Client: The target is the iron-sulfur cluster assembly accessory protein from a Gammaproteobacteria bacterium.

Target sequence: MLTITADAAAFIRQSAEQGNAQGLSLRVAAQRKESGEIEYAIGFDEATDDDIEFKTADVKVIVSPVYADLLQNCVMDYAEITPGERRIIFMNPNDPAYVPPTNVSGDVPQK

Starting nanobody: EVQLVESGGGLVQAGGSLRLSCAASGSIFSISAKRWYRQAPGKQRELVASISFTGSTKYVDSVKGRFTISRDNAENTLYLQMNSLKPEDTAVYYCWDSPMSQFLGTYWGQGTQVTVSS

Here is the predicted structure of the unmutated complex.
Amino acid sequence: MLTITADAAAFIRQSAEQGNAQGLSLRVAAQRKESGEIEYAIGFDEATDDDIEFKTADVKVIVSPVYADLLQNCVMDYAEITPGERRIIFMNPNDPAYVPPTNVSGDVPQK
Amino acid sequence: EVQLVESGGGLVQAGGSLRLSCAASGSIFSISAKRWYRQAPGKQRELVASISFTGSTKYVDSVKGRFTISRDNAENTLYLQMNSLKPEDTAVYYCWDSPMSQFLGTYWGQGTQVTVSS
Repeated sequence: MLTITADAAAFIRQSAEQGNAQGLSLRVAAQRKESGEIEYAIGFDEATDDDIEFKTADVKVIVSPVYADLLQNCVMDYAEITPGERRIIFMNPNDPAYVPPTNVSGDVPQK
Repeated sequence: EVQLVESGGGLVQAGGSLRLSCAASGSIFSISAKRWYRQAPGKQRELVASISFTGSTKYVDSVKGRFTISRDNAENTLYLQMNSLKPEDTAVYYCWDSPMSQFLGTYWGQGTQVTVSS
């Protein structure tokens, strides 16, 4: 099942509060492209009877059964991808575009 | 980046109709709830209607049976059909969307004025 890091959960809760989306669930959608890569979408929405509903890192999440298998063992994080810019990323072993995180920003330069 | 632009407001006599539109740009997947809010002079912004990604709708009691919210996911557009308008419907109407993006926050439109004269 999809899991969410503490950093992503904090960002999601802050976004919901600032956007008057308290009481809504986080919808996570996935679609496999012809290349084999996965395209993701997220948003705040109302749950329906057909949704798979669960809670992770104190965030209510809804996923359609149609694509739930694409999100198995996926971890959603909120990480710095370029200096000064953070965004939601998906660390998903089912996605051929997935590259495990490197330690570049935390490395001590060697002389 | 998503931008929201409302249109369709104006001056109308009581009992009349208006159709508001809200165009959104920059989102390929719009999987969030969308809402219309309104704010009359000197009052707080209030929810008018909400529609889920799957089309489930909710309305504030004062507009039930008169207003219809709808969305076109292919055109990324939100609508509000307002029938049997009353002077108390006079307000600035705002569309609202909260797709998760790489930036914190939500998206509000600039608003469109609806004025209902008696």

Consultant: Every structure and effect on binding here is a computed prediction, not a measurement.

Client: Numbering sequentially along each chain, what does A33M+W96Q+S101V do to the nanobody?

Consultant: Binder A33 hydrogen-bonds through its backbone to target F44 and D45, W96 meets target G19 and A21, and S101 has no steady partner. The candidate is a poorer predicted binder than the start, our reference. It has no reliable pose, leaving the cause open.

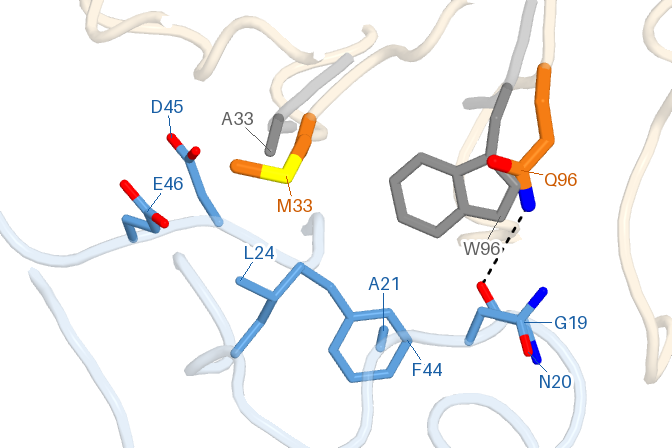
A33M+W96Q near target G19, A21, F44 and D45, with old side chains gray, new ones orange and target residues blue. Dashes in these pictures mark polar contacts in a single prediction; the text goes by what most predictions agree on, which may be fewer bonds.

Client: What about T54D+G105K+T106V?

Consultant: T54 rests against target T48, while the other two lack steady contacts. These mutations are predicted to improve binding greatly, giving a new reference. D54 hydrogen-bonds to target T48, V106 lies against target G19 and F44, and K105 stays free. Swapping a hydroxyl for a methyl plausibly suits that phenylalanine. The pose also shifts, and binder R35 gains a salt bridge to target E46, so no single mutation can take the credit.

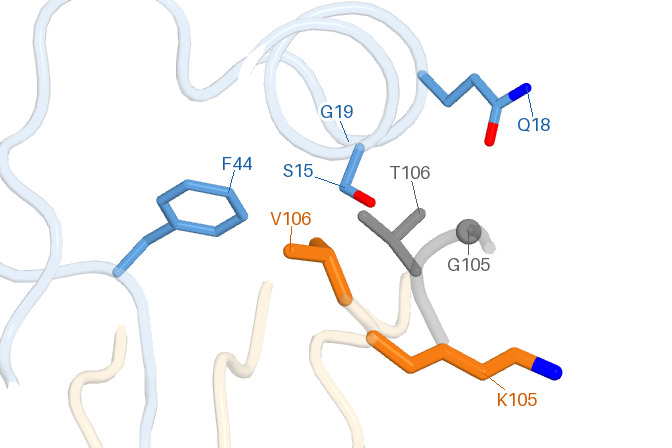
G105K+T106V near target S15, Q18, G19 and F44.

Client: And S52R+P99V+Q102G on that reference?

Consultant: S52 grazes target D45, E46 and T48, while P99 and Q102 brush the strand around target I42. The candidate is a far poorer predicted binder. R52 reaches target E46 and A47, and G102 makes a backbone bond with target I88, but binder R35, Y37 and K58 lose contacts, which may outweigh the gains.

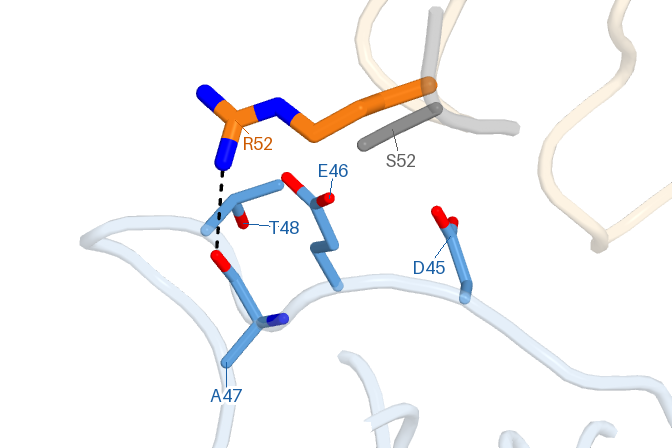
S52R beside target D45 to T48.

Client: How does F53D+F103E+L104Y fare?

Consultant: F53 contacts target R27 and D45, and F103 skims target I42. L104 fills a largely hydrophobic target pocket including F11, I12, L26, I42 and F44. The set is predicted to destabilize the complex severely. No dependable pose emerges; tyrosine may fit the pocket badly.

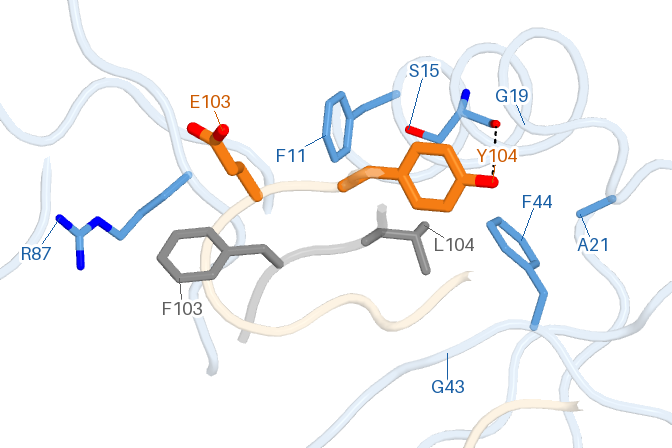
F103E+L104Y near target F11, S15, F44 and R87.

Client: What happens with R35K+F53Y+M100Y?

Consultant: R35 pairs with target E46, F53 leans on target R27, and M100 covers target R27 and A41 to G43. Predicted binding is badly impaired. Two mutations look conservative, but without a trustworthy pose the blame cannot be assigned.

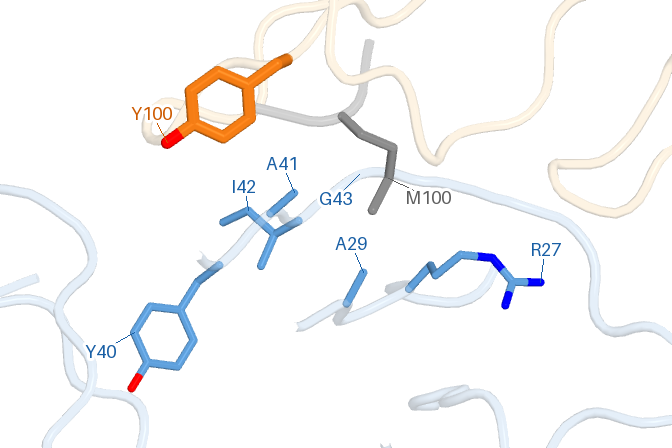
M100Y near target R27, A29 and Y40 to G43.

Client: And A33V+K58G+L104F?

Consultant: A33 touches target D45, K58 forms a salt bridge with target E46, and L104 occupies the pocket. This is a much poorer predicted binder, with uncertain placement. Losing a positive charge and enlarging the pocket residue could both contribute.

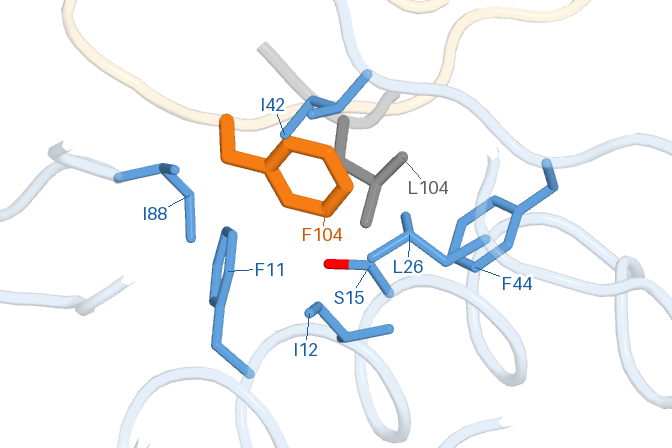
L104F among target F11, L26, I42 and F44.

Client: What of D54N+W96E+S98V?

Consultant: The original residues hydrogen-bond to target T48, G19 and F44, respectively. Replacing them is predicted to impair binding heavily. The pose is unresolved, though neither glutamate nor valine offers a side-chain donor for the target's backbone, which may matter.

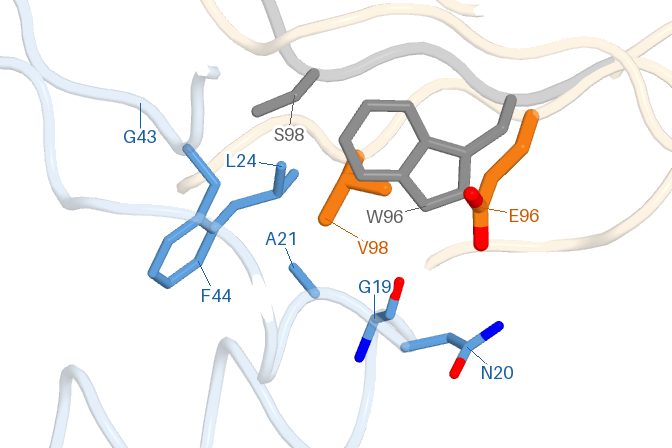
W96E+S98V near target G19, L24 and F44.

Client: How about S52R+K58N+P99V?

Consultant: S52 and P99 make only glancing contacts, whereas K58 pairs with target E46. The complex is predicted to be strongly destabilized. No clear pose remains to show whether the missing lysine, the missing proline or the added arginine matters.

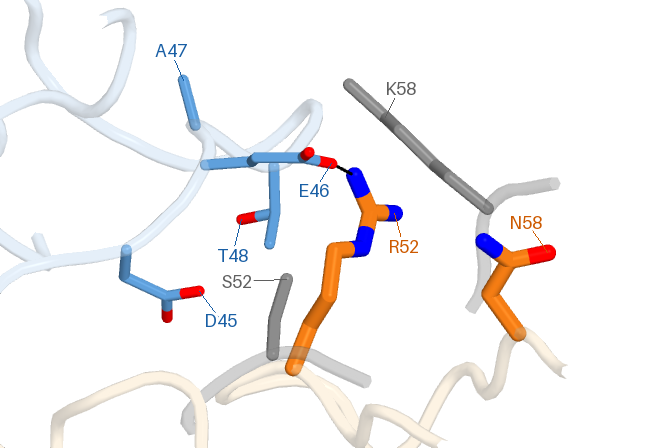
S52R+K58N beside target D45 to T48.

Client: What does S52H+P99M+L104M give?

Consultant: S52 sits lightly by target E46, P99 by target I42 and G43, and L104 in the pocket. The result is a far poorer predicted binder without a settled pose. Methionine is hydrophobic too, so side-chain shape or loop geometry may count.

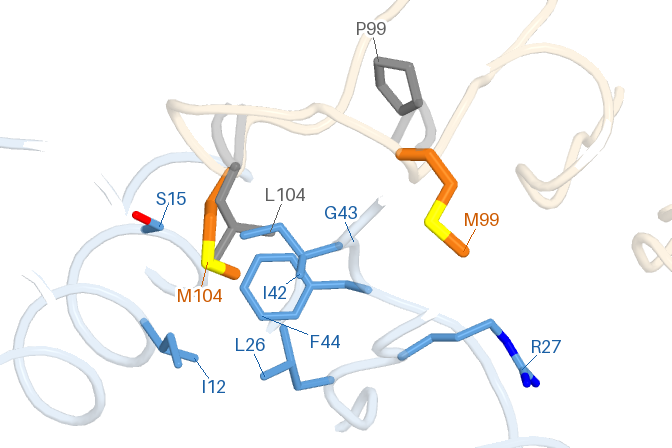
P99M+L104M near target I12, L26, I42 and F44.

Client: And S52R+P99V+F103G?

Consultant: All three touch lightly, S52 near target E46 and the others near target I42. The mutations are predicted to impair binding sharply. R52 again reaches target E46 and A47, but binder M100 loses target R27, A41 and G43. Removing proline and adding glycine may loosen the CDR3 loop that carries it.

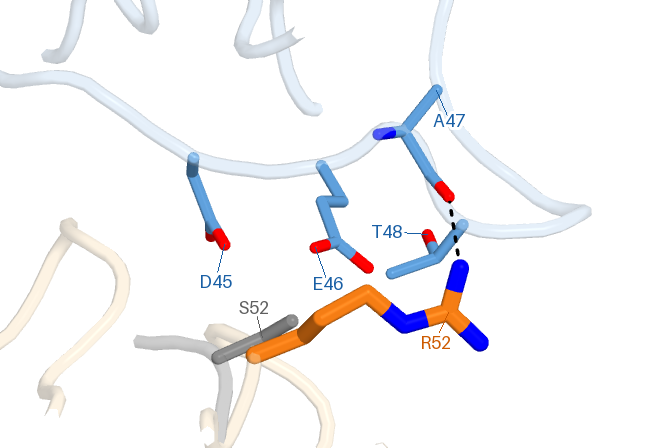
S52R with target E46, A47 and T48.

Client: What about S52R+P99A+S101N?

Consultant: Besides the light contacts of S52 and P99, S101 shares a backbone hydrogen bond with target I42. This candidate is a much poorer predicted binder. R52 makes the same contacts, but N101 only grazes target I42, and binder M100 loses target R27 and A41. That again suggests proline positions its neighbors.

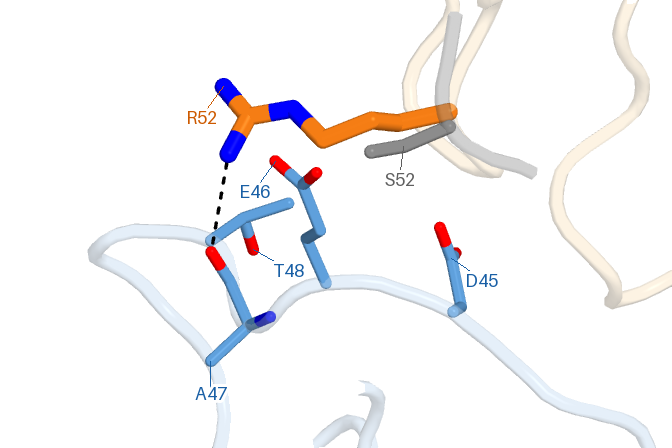
S52R alongside target D45, E46 and A47.

Client: How does D54N+M100Q+L104F compare?

Consultant: D54 bonds to target T48, M100 lies across target R27 and A41 to G43, and L104 holds the pocket. A large destabilization of the complex is predicted. F104 still occupies the pocket, even reaching target I88, but N54 lacks the hydrogen bond and Q100 keeps little contact. A ring evidently can enter, so the cost may lie partly in those losses.

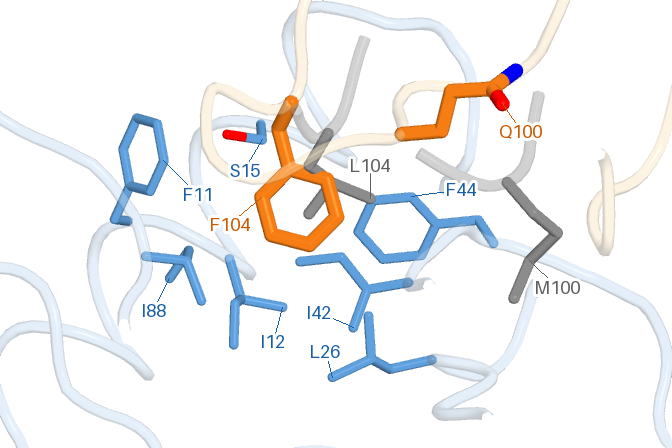
M100Q+L104F with target F11, I42, F44 and I88.

Client: And M100Y+S101M+L104Y?

Consultant: All three original residues contact target I42, S101 through its backbone. Predicted binding is greatly impaired, and no credible pose is found. Three larger side chains may crowd this stretch.

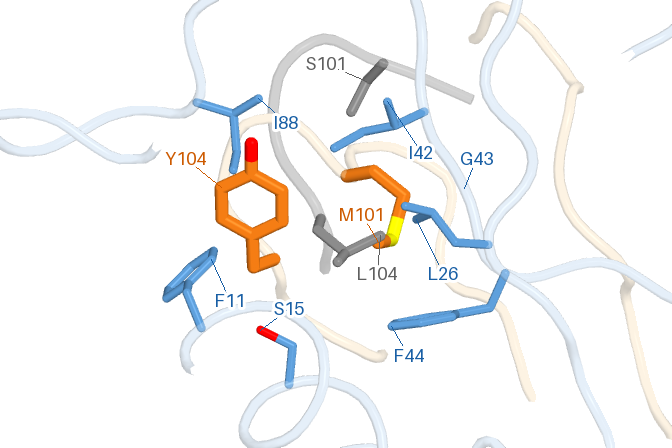
S101M+L104Y near target F11, L26, I42 and F44.

Client: What does D54S+S101G+V106T do?

Consultant: D54 and S101 hydrogen-bond to target T48 and I42, and V106 touches target G19 and F44. The candidate is a poorer predicted binder. Both bonds disappear, and T106 keeps only target G19, consistent with a nonpolar residue serving better there.

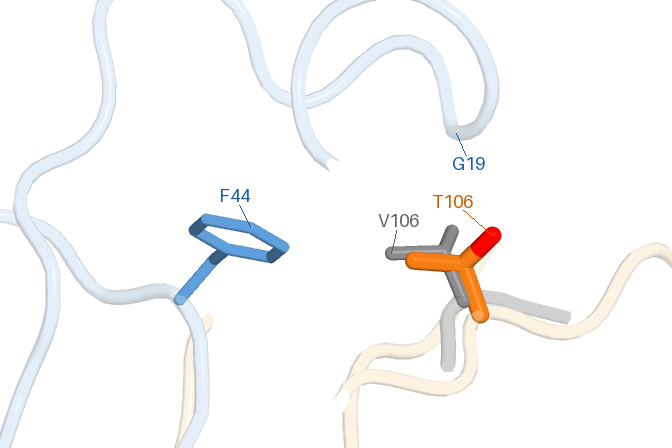
V106T beside target G19 and F44.

Client: What about S50G+S52T+L104R?

Consultant: S50 hydrogen-bonds to target E46, S52 brushes it, and L104 sits in the pocket. These mutations are predicted to destabilize the complex greatly. The new contacts are uncertain, but burying arginine among hydrophobic residues is probably costly.

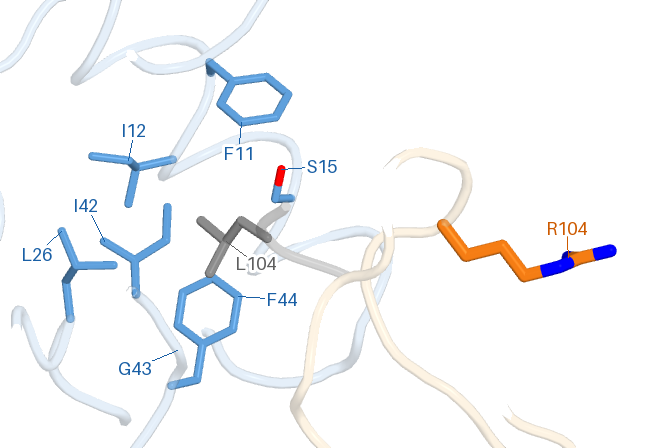
L104R laid onto the reference pose, near target F11, L26, I42 and F44.

Client: And S52R+S101N+F103I?

Consultant: S52 grazes target D45, E46 and T48, S101 bonds to target I42, and F103 skims that same residue. This combination is predicted to improve binding and becomes the reference. R52 lies along target E46 and T48 and bonds to the backbone of A47. N101 keeps the backbone bond, I103 brushes target F11, and binder Q102 and L104 gain hydrogen bonds to target Y40 and S15. Unlike the earlier S52R candidates, this one retains P99, which may explain the difference.

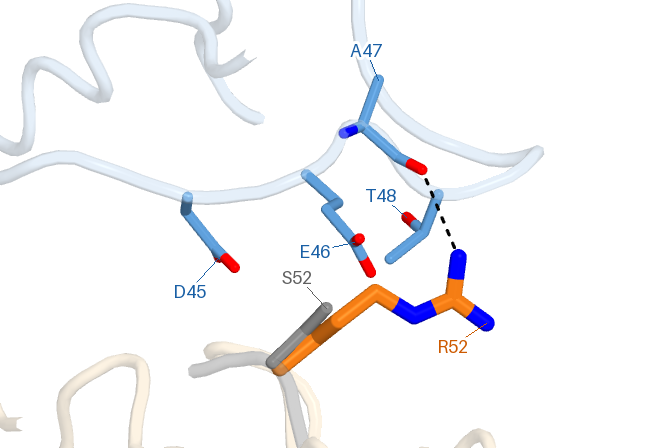
S52R next to target E46, A47 and T48.

Client: From there, what does S98N+P99A+N101D do?

Consultant: S98 bonds to target F44, P99 skims target I42 and G43, and N101 bonds to target I42. The candidate is a far poorer predicted binder. N98 preserves its bond, but D101 does not, and binder M100 loses target R27. Removing proline may again disturb the loop.

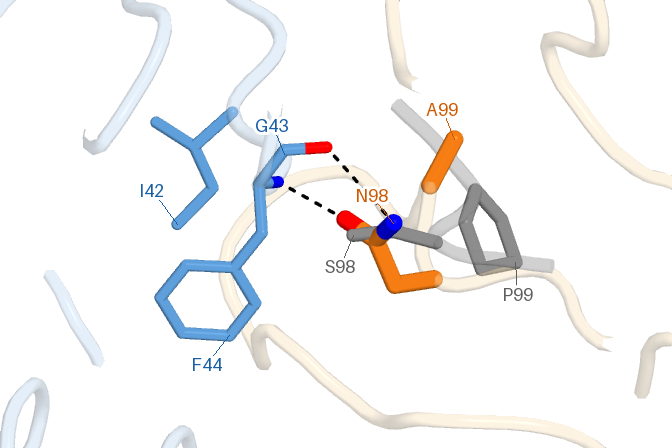
S98N+P99A near target I42, G43 and F44.

Client: How about R52H+D54K+I103F?

Consultant: R52 contacts target E46 to T48, D54 touches target T48, and I103 grazes target F11. The set is predicted to impair binding severely. H52 bonds to target R27 and E46, and K54 forms a salt bridge with target D50. However, binder F53, Q102 and L104 lose hydrogen bonds, perhaps costing more than the new pairings supply.

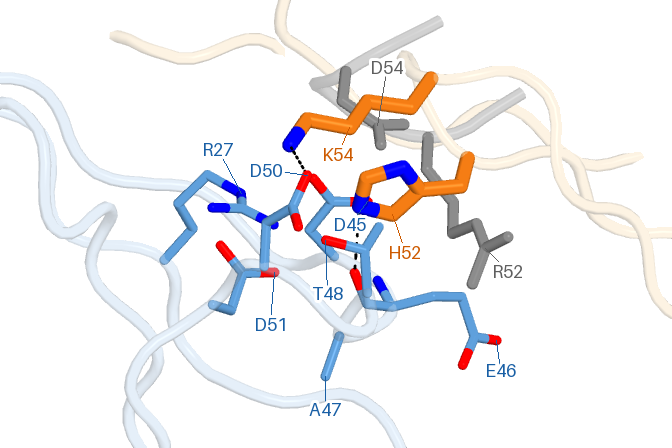
R52H+D54K near target R27, E46, T48 and D50.

Client: Which design comes out best overall?

Consultant: The one carrying T54D+G105K+T106V and then S52R+S101N+F103I. It is a far better predicted binder than the start, with a confidently modelled interface.

Final sequence: EVQLVESGGGLVQAGGSLRLSCAASGSIFSISAKRWYRQAPGKQRELVASIRFDGSTKYVDSVKGRFTISRDNAENTLYLQMNSLKPEDTAVYYCWDSPMNQILKVYWGQGTQVTVSS

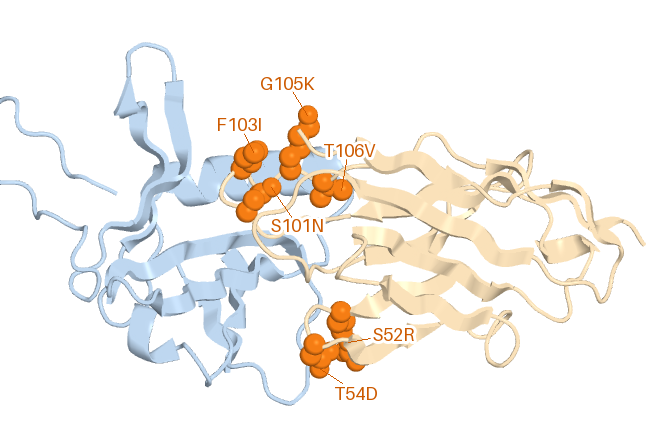
The final complex, target pale blue and binder pale orange, with side chains differing from the start as orange spheres.

Client: What does this target want from a binder?

Consultant: The predictions favor a nonpolar CDR3 core: L104 in the target's hydrophobic pocket, M100 across target R27 and A41 to G43, and V106 against target F44. Around it, binder W96, S98, N101 and Q102 hydrogen-bond to the target's backbone. Near acidic target E46, they favor arginines at binder 35 and 52, with D54 beside target T48.

They argue against replacing L104, M100 or P99, even though the proline hardly meets the target, and against adding polar contacts at the expense of existing ones. Because the mutations always come in groups, each single-position preference remains an inference.